# Side-chain recognition between a minibinder and an Alcaligenes DUF3293 protein

The starting design was a 75-residue minibinder that rested two helices against a DUF3293 domain-containing protein from Alcaligenes. Nothing was tested at the bench: all structures and effects on binding come from computation.

Target sequence: MSTQKDLPAALSHAFEKAIYRIHSPKGDMDVRIGQLNRPLNQLLEQENSRGAAILTACNPGAQICSRAFNDAVQESLLRDLQKLDLRWWPAVNLDPKGKWPDEPSLLVLDISLQQARWQARLFKQLAFVYIPLNGKPQLHQVQQRLPVSDQAASNSPVPF

Starting binder sequence: MLSEEEYEKFKKLFVEPTKELLPDMSPPEQEIRIEEWFDGFYEKFQEQGNDIPFTEEDKISFIESVAEEINLAAR

Predicted starting complex, target first:
Amino acid sequence: MSTQKDLPAALSHAFEKAIYRIHSPKGDMDVRIGQLNRPLNQLLEQENSRGAAILTACNPGAQICSRAFNDAVQESLLRDLQKLDLRWWPAVNLDPKGKWPDEPSLLVLDISLQQARWQARLFKQLAFVYIPLNGKPQLHQVQQRLPVSDQAASNSPVPF
Amino acid sequence: MLSEEEYEKFKKLFVEPTKELLPDMSPPEQEIRIEEWFDGFYEKFQEQGNDIPFTEEDKISFIESVAEEINLAAR
């Protein structure tokens, strides 16, 4: 009786199998759902980060957009992170099967799960990755409702 | 001078994906985001060799057109 499975199984599987490559200050790290990444965990501890998320504003709704549009919305996400005083490292989401293009993303340090979900929803992302300190990367699906059905309370979080 | 084809291409590449994003935002946030995304998109569009000269008046008119379409879609 699961009511939270709005994603097509193929998309959910693709997100689960993706390689989330982080370009950290100590070199590249490949994050995979369900697999503890000790080097990343050590860096998060060194940065006094309680956890992290992998977020992107690219390709809203899992629809491939032009590079110009993706760059514009990704800069918008970066401005949100600056307003929240959050640090980030560049990242890229990779499809090991090569069926999806590389997708620019960000590892965002010390962001809460609620903040990460809010940003992912704002940019109509179907899922995002959350990495608790000393935990395994988790895939979190984002509720994909018709915009009108959720607009009654307004989802305009002030990202300050 | 912008051709009608160039103008429609620009609206297609910017307006269509923008419509997917904006309905969940408040009207003040929508206004800020539309201009922010337009500026970023236009800069990258020009870097790709699409040198379509927009004046500030053209930009304002284009942003107003996008906002009007979104308001109609939100009805």

From the binder's first helix, Pro17 lay against target Phe69, and Leu21 against target Pro60, Phe123 and Lys124. Met25, in the following loop, met target Leu122. The second helix ran along the target's helical face, with Arg33, Glu36 and Trp37 around target Ser76, and Phe41 and Lys44 beside target Ala68.

## Phenylalanine 41 to methionine

The first variant changed binder phenylalanine 41 to methionine, removing a second-helix ring that rested on target Ala68 and Phe69. Predicted binding was much weaker, and the starting design remained the current lead. No reliable pose emerged. A flexible chain may be a poor substitute for a flat ring against this nonpolar patch.

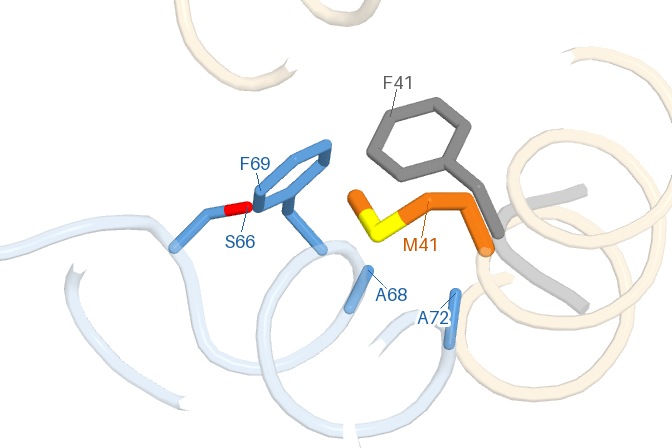
Phenylalanine 41 to methionine, overlaid on the earlier pose near target Ser66, Ala68, Phe69 and Ala72, with old side chains gray, new ones orange and target residues blue. The close-ups each come from a single predicted structure, whose polar contacts are dashed; a bond that most other predictions lack is treated as absent in the text.

## Leucine 13 to valine and arginine 33 to histidine

Binder Leu13, in the first helix, grazed target Phe69, while Arg33 hydrogen-bonded to target Ser76 and formed a salt bridge with target Asp80. Changing leucine 13 to valine and arginine 33 to histidine was strongly disfavored by the calculation, which left the binder's placement uncertain. Histidine is shorter than arginine and mostly neutral, so the salt bridge may have failed, although valine could also have contributed.

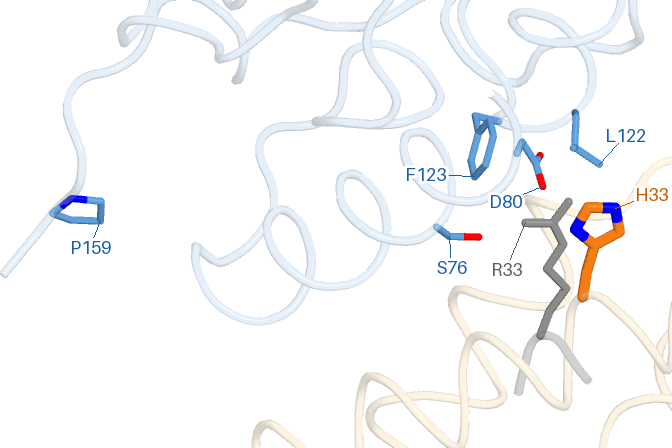
Arginine 33 to histidine, with target Ser76, Asp80, Leu122, Phe123 and Pro159.

## Proline 17 to serine and glutamate 29 to glutamine

This variant changed proline 17 to serine and glutamate 29 to glutamine. The proline leaned on target Phe69, and the glutamate, in the second helix, had no lasting target contact. The pair underperformed in silico and gave no dependable pose. Polar serine may suit an aromatic neighbor less well than proline does, but the edits were not separated.

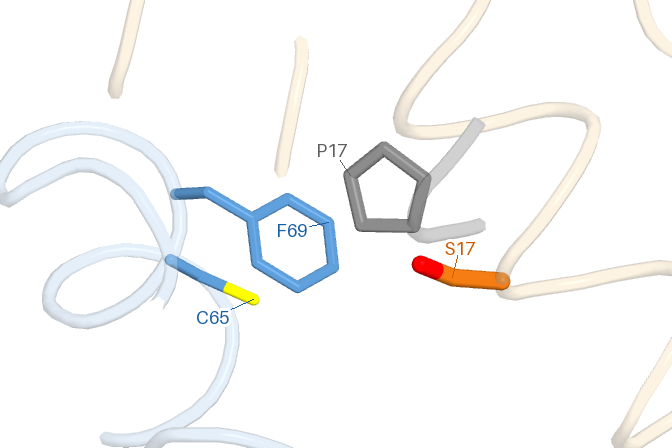
Proline 17 to serine, overlaid on the earlier pose beside target Cys65 and Phe69.

## Serine 26 to leucine

Binder Ser26 sat in the loop between the two helices without steadily touching the target. Changing serine 26 to leucine was predicted to be very harmful, and the complex could not be modelled with confidence. The contacts do not explain this. Serine often caps the start of a helix, a role leucine could not fill.

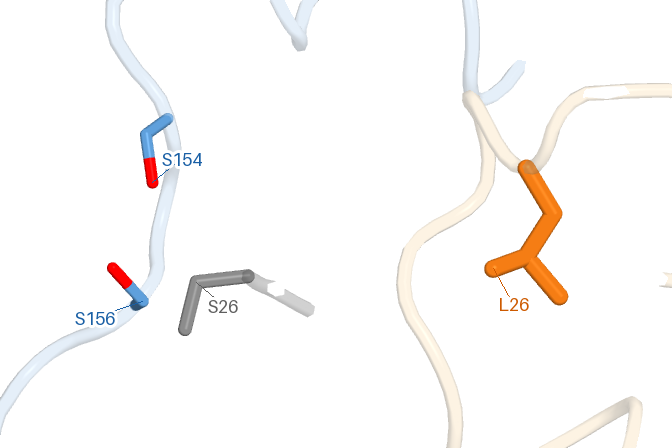
Serine 26 to leucine, overlaid on the earlier pose near target Ser154 and Ser156.

## Alanine 74 to leucine and arginine 75 to glutamine

Next came alanine 74 to leucine and arginine 75 to glutamine, at the binder's tail, where neither residue held a target contact. This variant outperformed the starting design in silico and became the current lead. The new residues made no steady contact either, so the interface offered no explanation.

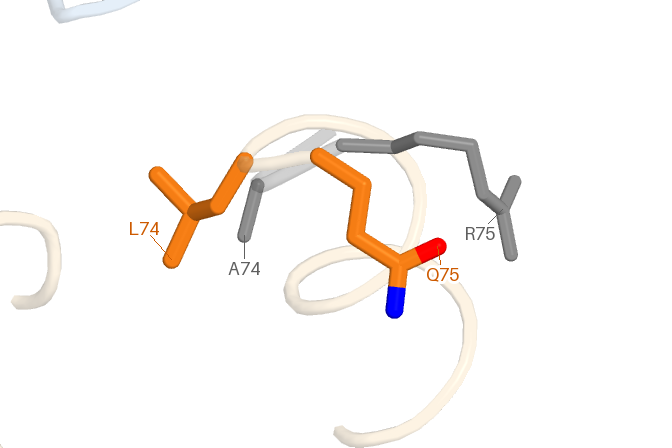
Alanine 74 to leucine and arginine 75 to glutamine, with no target residue near enough to draw.

## Methionine 25 to alanine

Changing methionine 25 to alanine shortened the binder loop residue that reached target Leu122. The calculation heavily disfavored the edit and found no convincing pose. A methyl group probably could not span the distance to that hydrophobic partner.

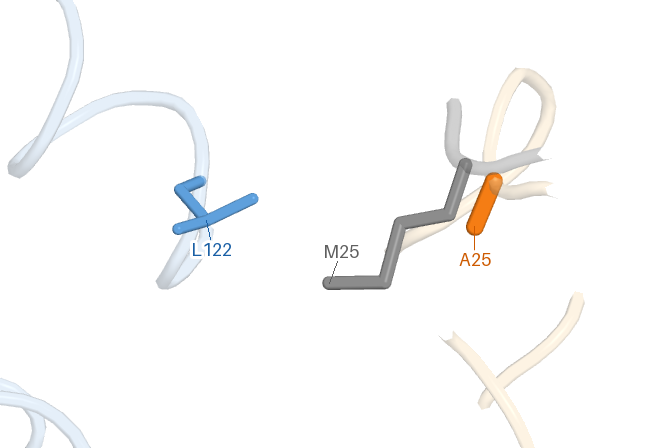
Methionine 25 to alanine, overlaid on the earlier pose beside target Leu122.

## Proline 17 to valine and arginine 33 to leucine

Here the edits were proline 17 to valine, beside target Phe69, and arginine 33 to leucine, at the link to target Ser76 and Asp80. Predicted binding fell far below that of the current lead, with no trustworthy pose. Like histidine, leucine cannot reproduce arginine's long, charged reach, though the loss of proline might matter as well.

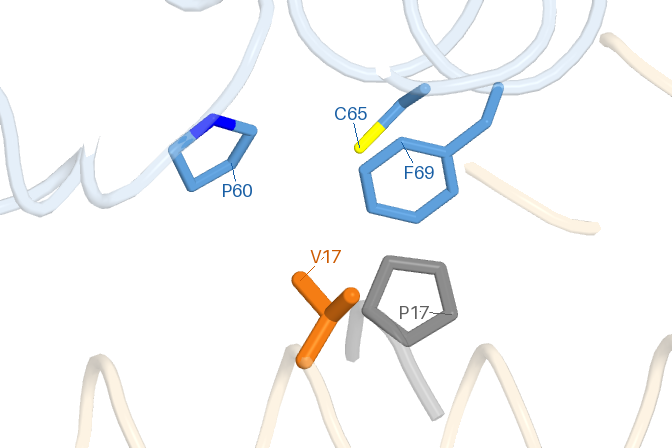
Proline 17 to valine, overlaid on the earlier pose near target Pro60, Cys65 and Phe69.

## Aspartate 24 to serine and phenylalanine 45 to arginine

Binder Asp24, in the loop, formed salt bridges with target Arg121 and Lys124, and Phe45, in the second helix, brushed target Ala68. Changing aspartate 24 to serine and phenylalanine 45 to arginine underperformed badly in silico, leaving the pose unresolved. Either removing the acid or putting a charge in place of a nonpolar ring could have been responsible.

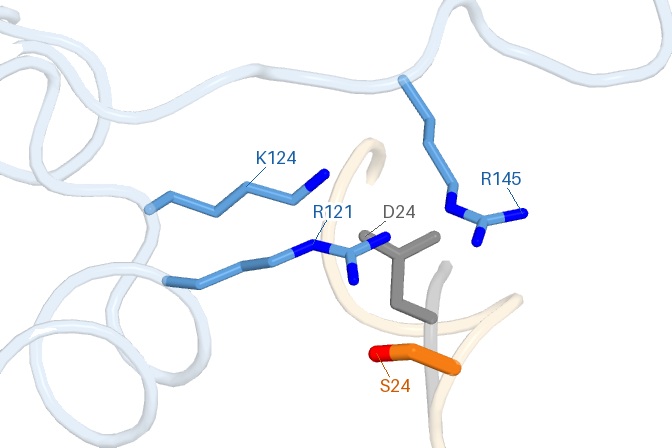
Aspartate 24 to serine, overlaid on the earlier pose near target Arg121, Lys124 and Arg145.

## Aspartate 24 to asparagine and phenylalanine 45 to methionine

The same two contact sites were then edited differently: aspartate 24 to asparagine and phenylalanine 45 to methionine. Modelled binding was again much weaker, and the pose uncertain. Asparagine keeps roughly aspartate's shape without its charge, which hints that the charge mattered, but methionine's part remained unknown.

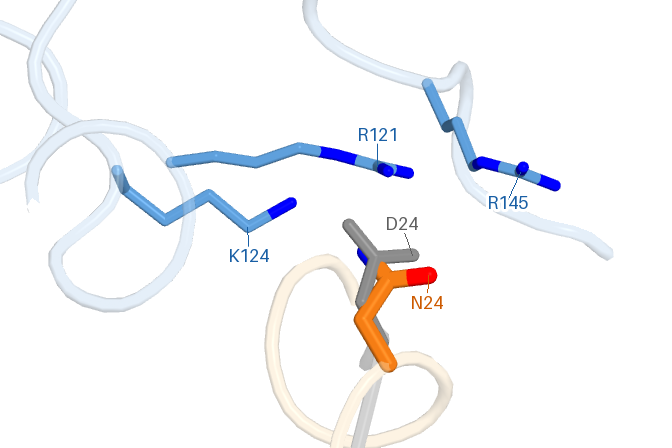
Aspartate 24 to asparagine, overlaid on the earlier pose near target Arg121, Lys124 and Arg145.

## Proline 23 to isoleucine

Binder Pro23 ended the first helix in glancing contact with target Lys124. Changing proline 23 to isoleucine was predicted to be helpful, and the variant became the current lead. Isoleucine touched Lys124 just as lightly, but the binder shifted and its Asp24 lost the salt bridge to target Arg121. The gain may have come from a less constrained backbone settling differently.

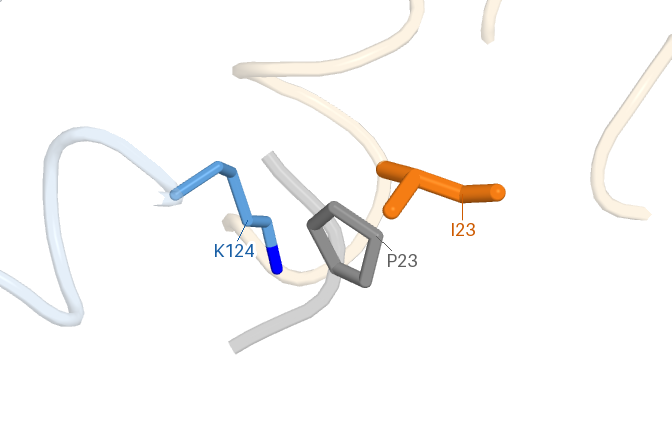
Proline 23 to isoleucine, beside target Lys124.

## Proline 28 to alanine

Changing proline 28 to alanine altered an early second-helix position with no regular target partner. The edit was predicted to be harmless but brought no gain, and it was not kept. Alanine also made no steady contact, consistent with a position that contributes little to recognition.

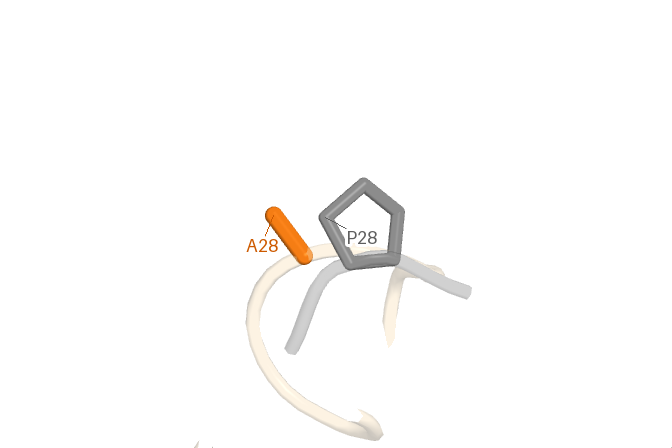
Proline 28 to alanine, with the old binder overlaid on the new pose and no target residue within drawing range.

## Tryptophan 37 to leucine

In the current lead, binder Trp37 lay against target Val73 and Ser76 and hydrogen-bonded to the serine. The calculation favored changing tryptophan 37 to leucine, and the edit was carried forward. Leucine gave up the hydrogen bond and nestled against target Ala72 and Val73. As the pose shifted, binder Gln48 met target Arg67, while binder Phe14 and Leu21 lost contact with target Phe69. A compact side chain perhaps let the helix seat better on these small nonpolar residues.

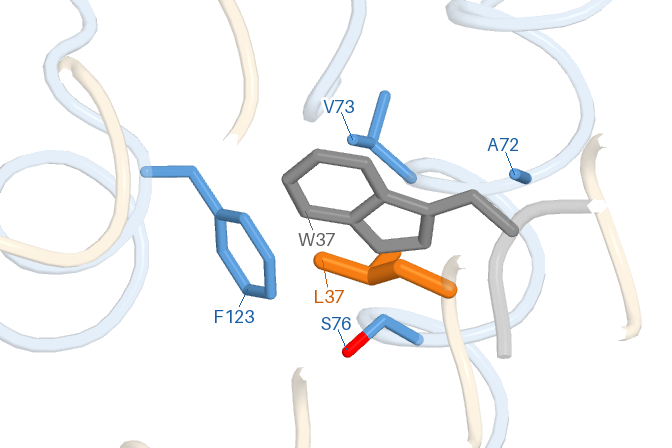
Tryptophan 37 to leucine, with target Ala72, Val73, Ser76 and Phe123.

## Leucine 21 to isoleucine and phenylalanine 45 to leucine

This variant combined leucine 21 to isoleucine, at a contact with target Pro60 and Phe123, and phenylalanine 45 to leucine, against target Ala68. Predicted binding was stronger, making it the current lead. Ile21 kept the old partners, added target Phe69 and Val73, and formed a backbone hydrogen bond with target Lys124. Leu45 still met Ala68. Binder Pro17 gained contact with target Cys65, and binder Glu20 with Lys124. Isoleucine's branching may fit the hydrophobic pocket better, although neither edit was tested alone.

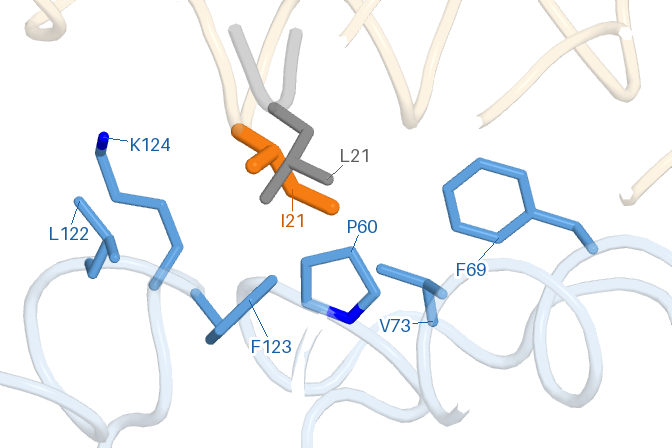
Leucine 21 to isoleucine, with target Pro60, Phe69, Val73, Leu122, Phe123 and Lys124.

## Phenylalanine 14 to methionine and glutamate 36 to isoleucine

Binder Phe14, in the first helix, only skimmed target Phe69, whereas Glu36 formed a salt bridge with target Arg79. Together, phenylalanine 14 to methionine and glutamate 36 to isoleucine were predicted to do great harm, and no credible pose resulted. Leaving Arg79 without its acidic partner is one plausible cause, and disturbed packing around binder position 14 is another.

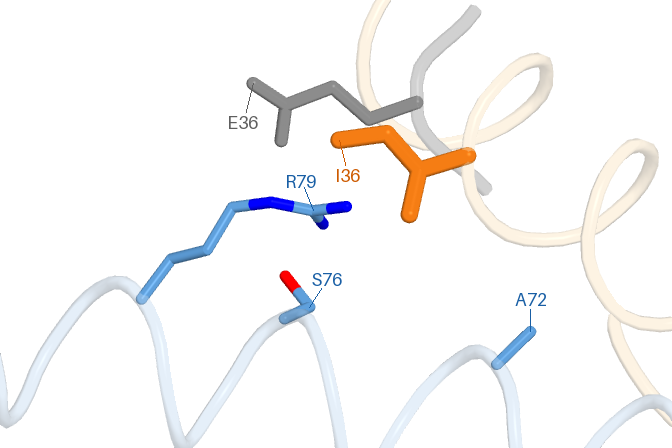
Glutamate 36 to isoleucine, overlaid on the earlier pose near target Ala72, Ser76 and Arg79.

## Lysine 44 to glycine

Changing lysine 44 to glycine removed a second-helix side chain that stretched along target Ala68 and Asp71. The variant underperformed the current lead by a wide margin in silico. Glycine scarcely reached Ala68. Although binder Glu36 gained a hydrogen bond to target Ser76, binder Glu20 and Ile21 lost their backbone hydrogen bonds to target Lys124, and Glu20 its packing there. Lost surface and a more flexible helix may have loosened the wider interface.

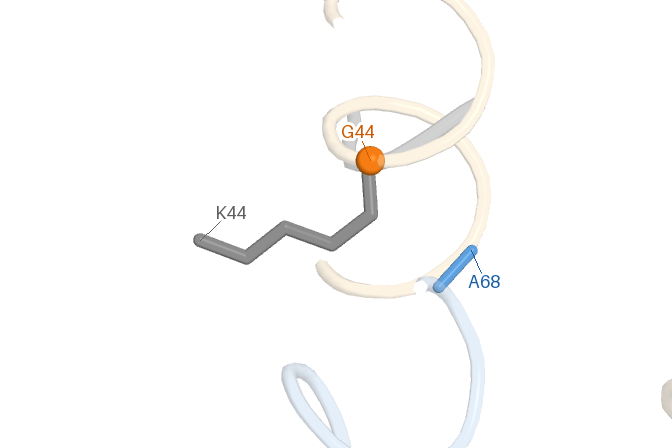
Lysine 44 to glycine beside target Ala68, with the old binder overlaid on the new pose.

## Leucine 37 to methionine

Binder Leu37 now rested on target Val73. Changing leucine 37 to methionine weakened predicted binding, and leucine was retained. Methionine touched both target Val73 and Phe69, so wider contact did not mean a better design. Taken with the tryptophan result, this suggests that the site prefers a compact, branched side chain to a bulky or flexible one.

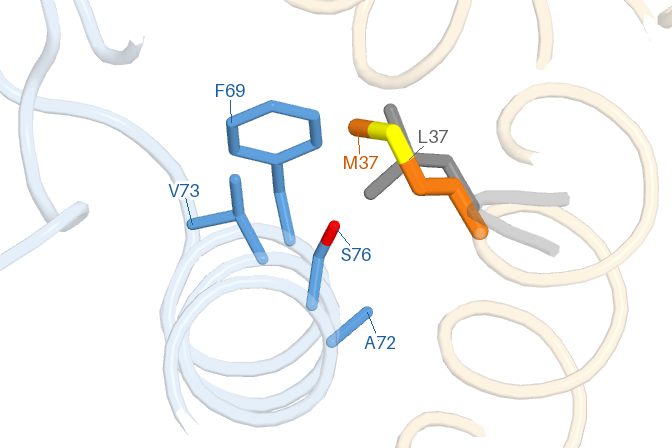
Leucine 37 to methionine, with target Phe69, Ala72, Val73 and Ser76.

## The resulting design

The best design carried leucine 21 to isoleucine, proline 23 to isoleucine, tryptophan 37 to leucine, phenylalanine 45 to leucine, alanine 74 to leucine and arginine 75 to glutamine. It far outperformed the start in silico, and its interface was predicted with confidence.

Final binder sequence: MLSEEEYEKFKKLFVEPTKEILIDMSPPEQEIRIEELFDGFYEKLQEQGNDIPFTEEDKISFIESVAEEINLALQ

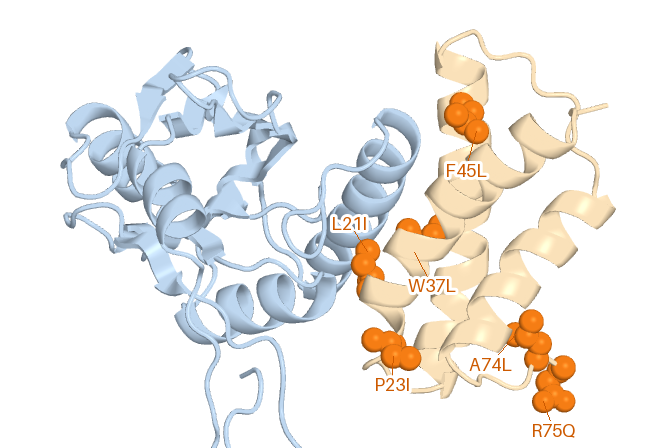
The final complex, with the target pale blue, the binder pale orange and side chains that differ from the start as orange spheres.

## What this target wants from a binder

The predictions favor a well-fitted nonpolar center. Binder Ile21 sat among target Pro60, Phe69, Val73 and Phe123, with compact Leu37 on target Val73 and Leu45 on target Ala68. Single edits supported an aromatic ring at binder position 41 against target Ala68 and Phe69, a long hydrophobic chain at 25 for target Leu122, and lysine at 44 along target Ala68 and Asp71.

Around that center, the predictions favor keeping complementary charges: binder Asp24 for target Lys124, Arg33 for target Asp80 and Ser76, and Glu36 for target Arg79. These residues, like binder Pro17 against target Cys65 and Phe69, were changed only in paired edits, so their individual importance is less certain.

Positions with little or no contact also counted, with isoleucine preferred to proline at binder position 23 and serine to leucine at 26. The calculations argue against stripping the side chains at binder positions 25 and 44, neutralizing the salt bridges, or using methionine at 37 or 41.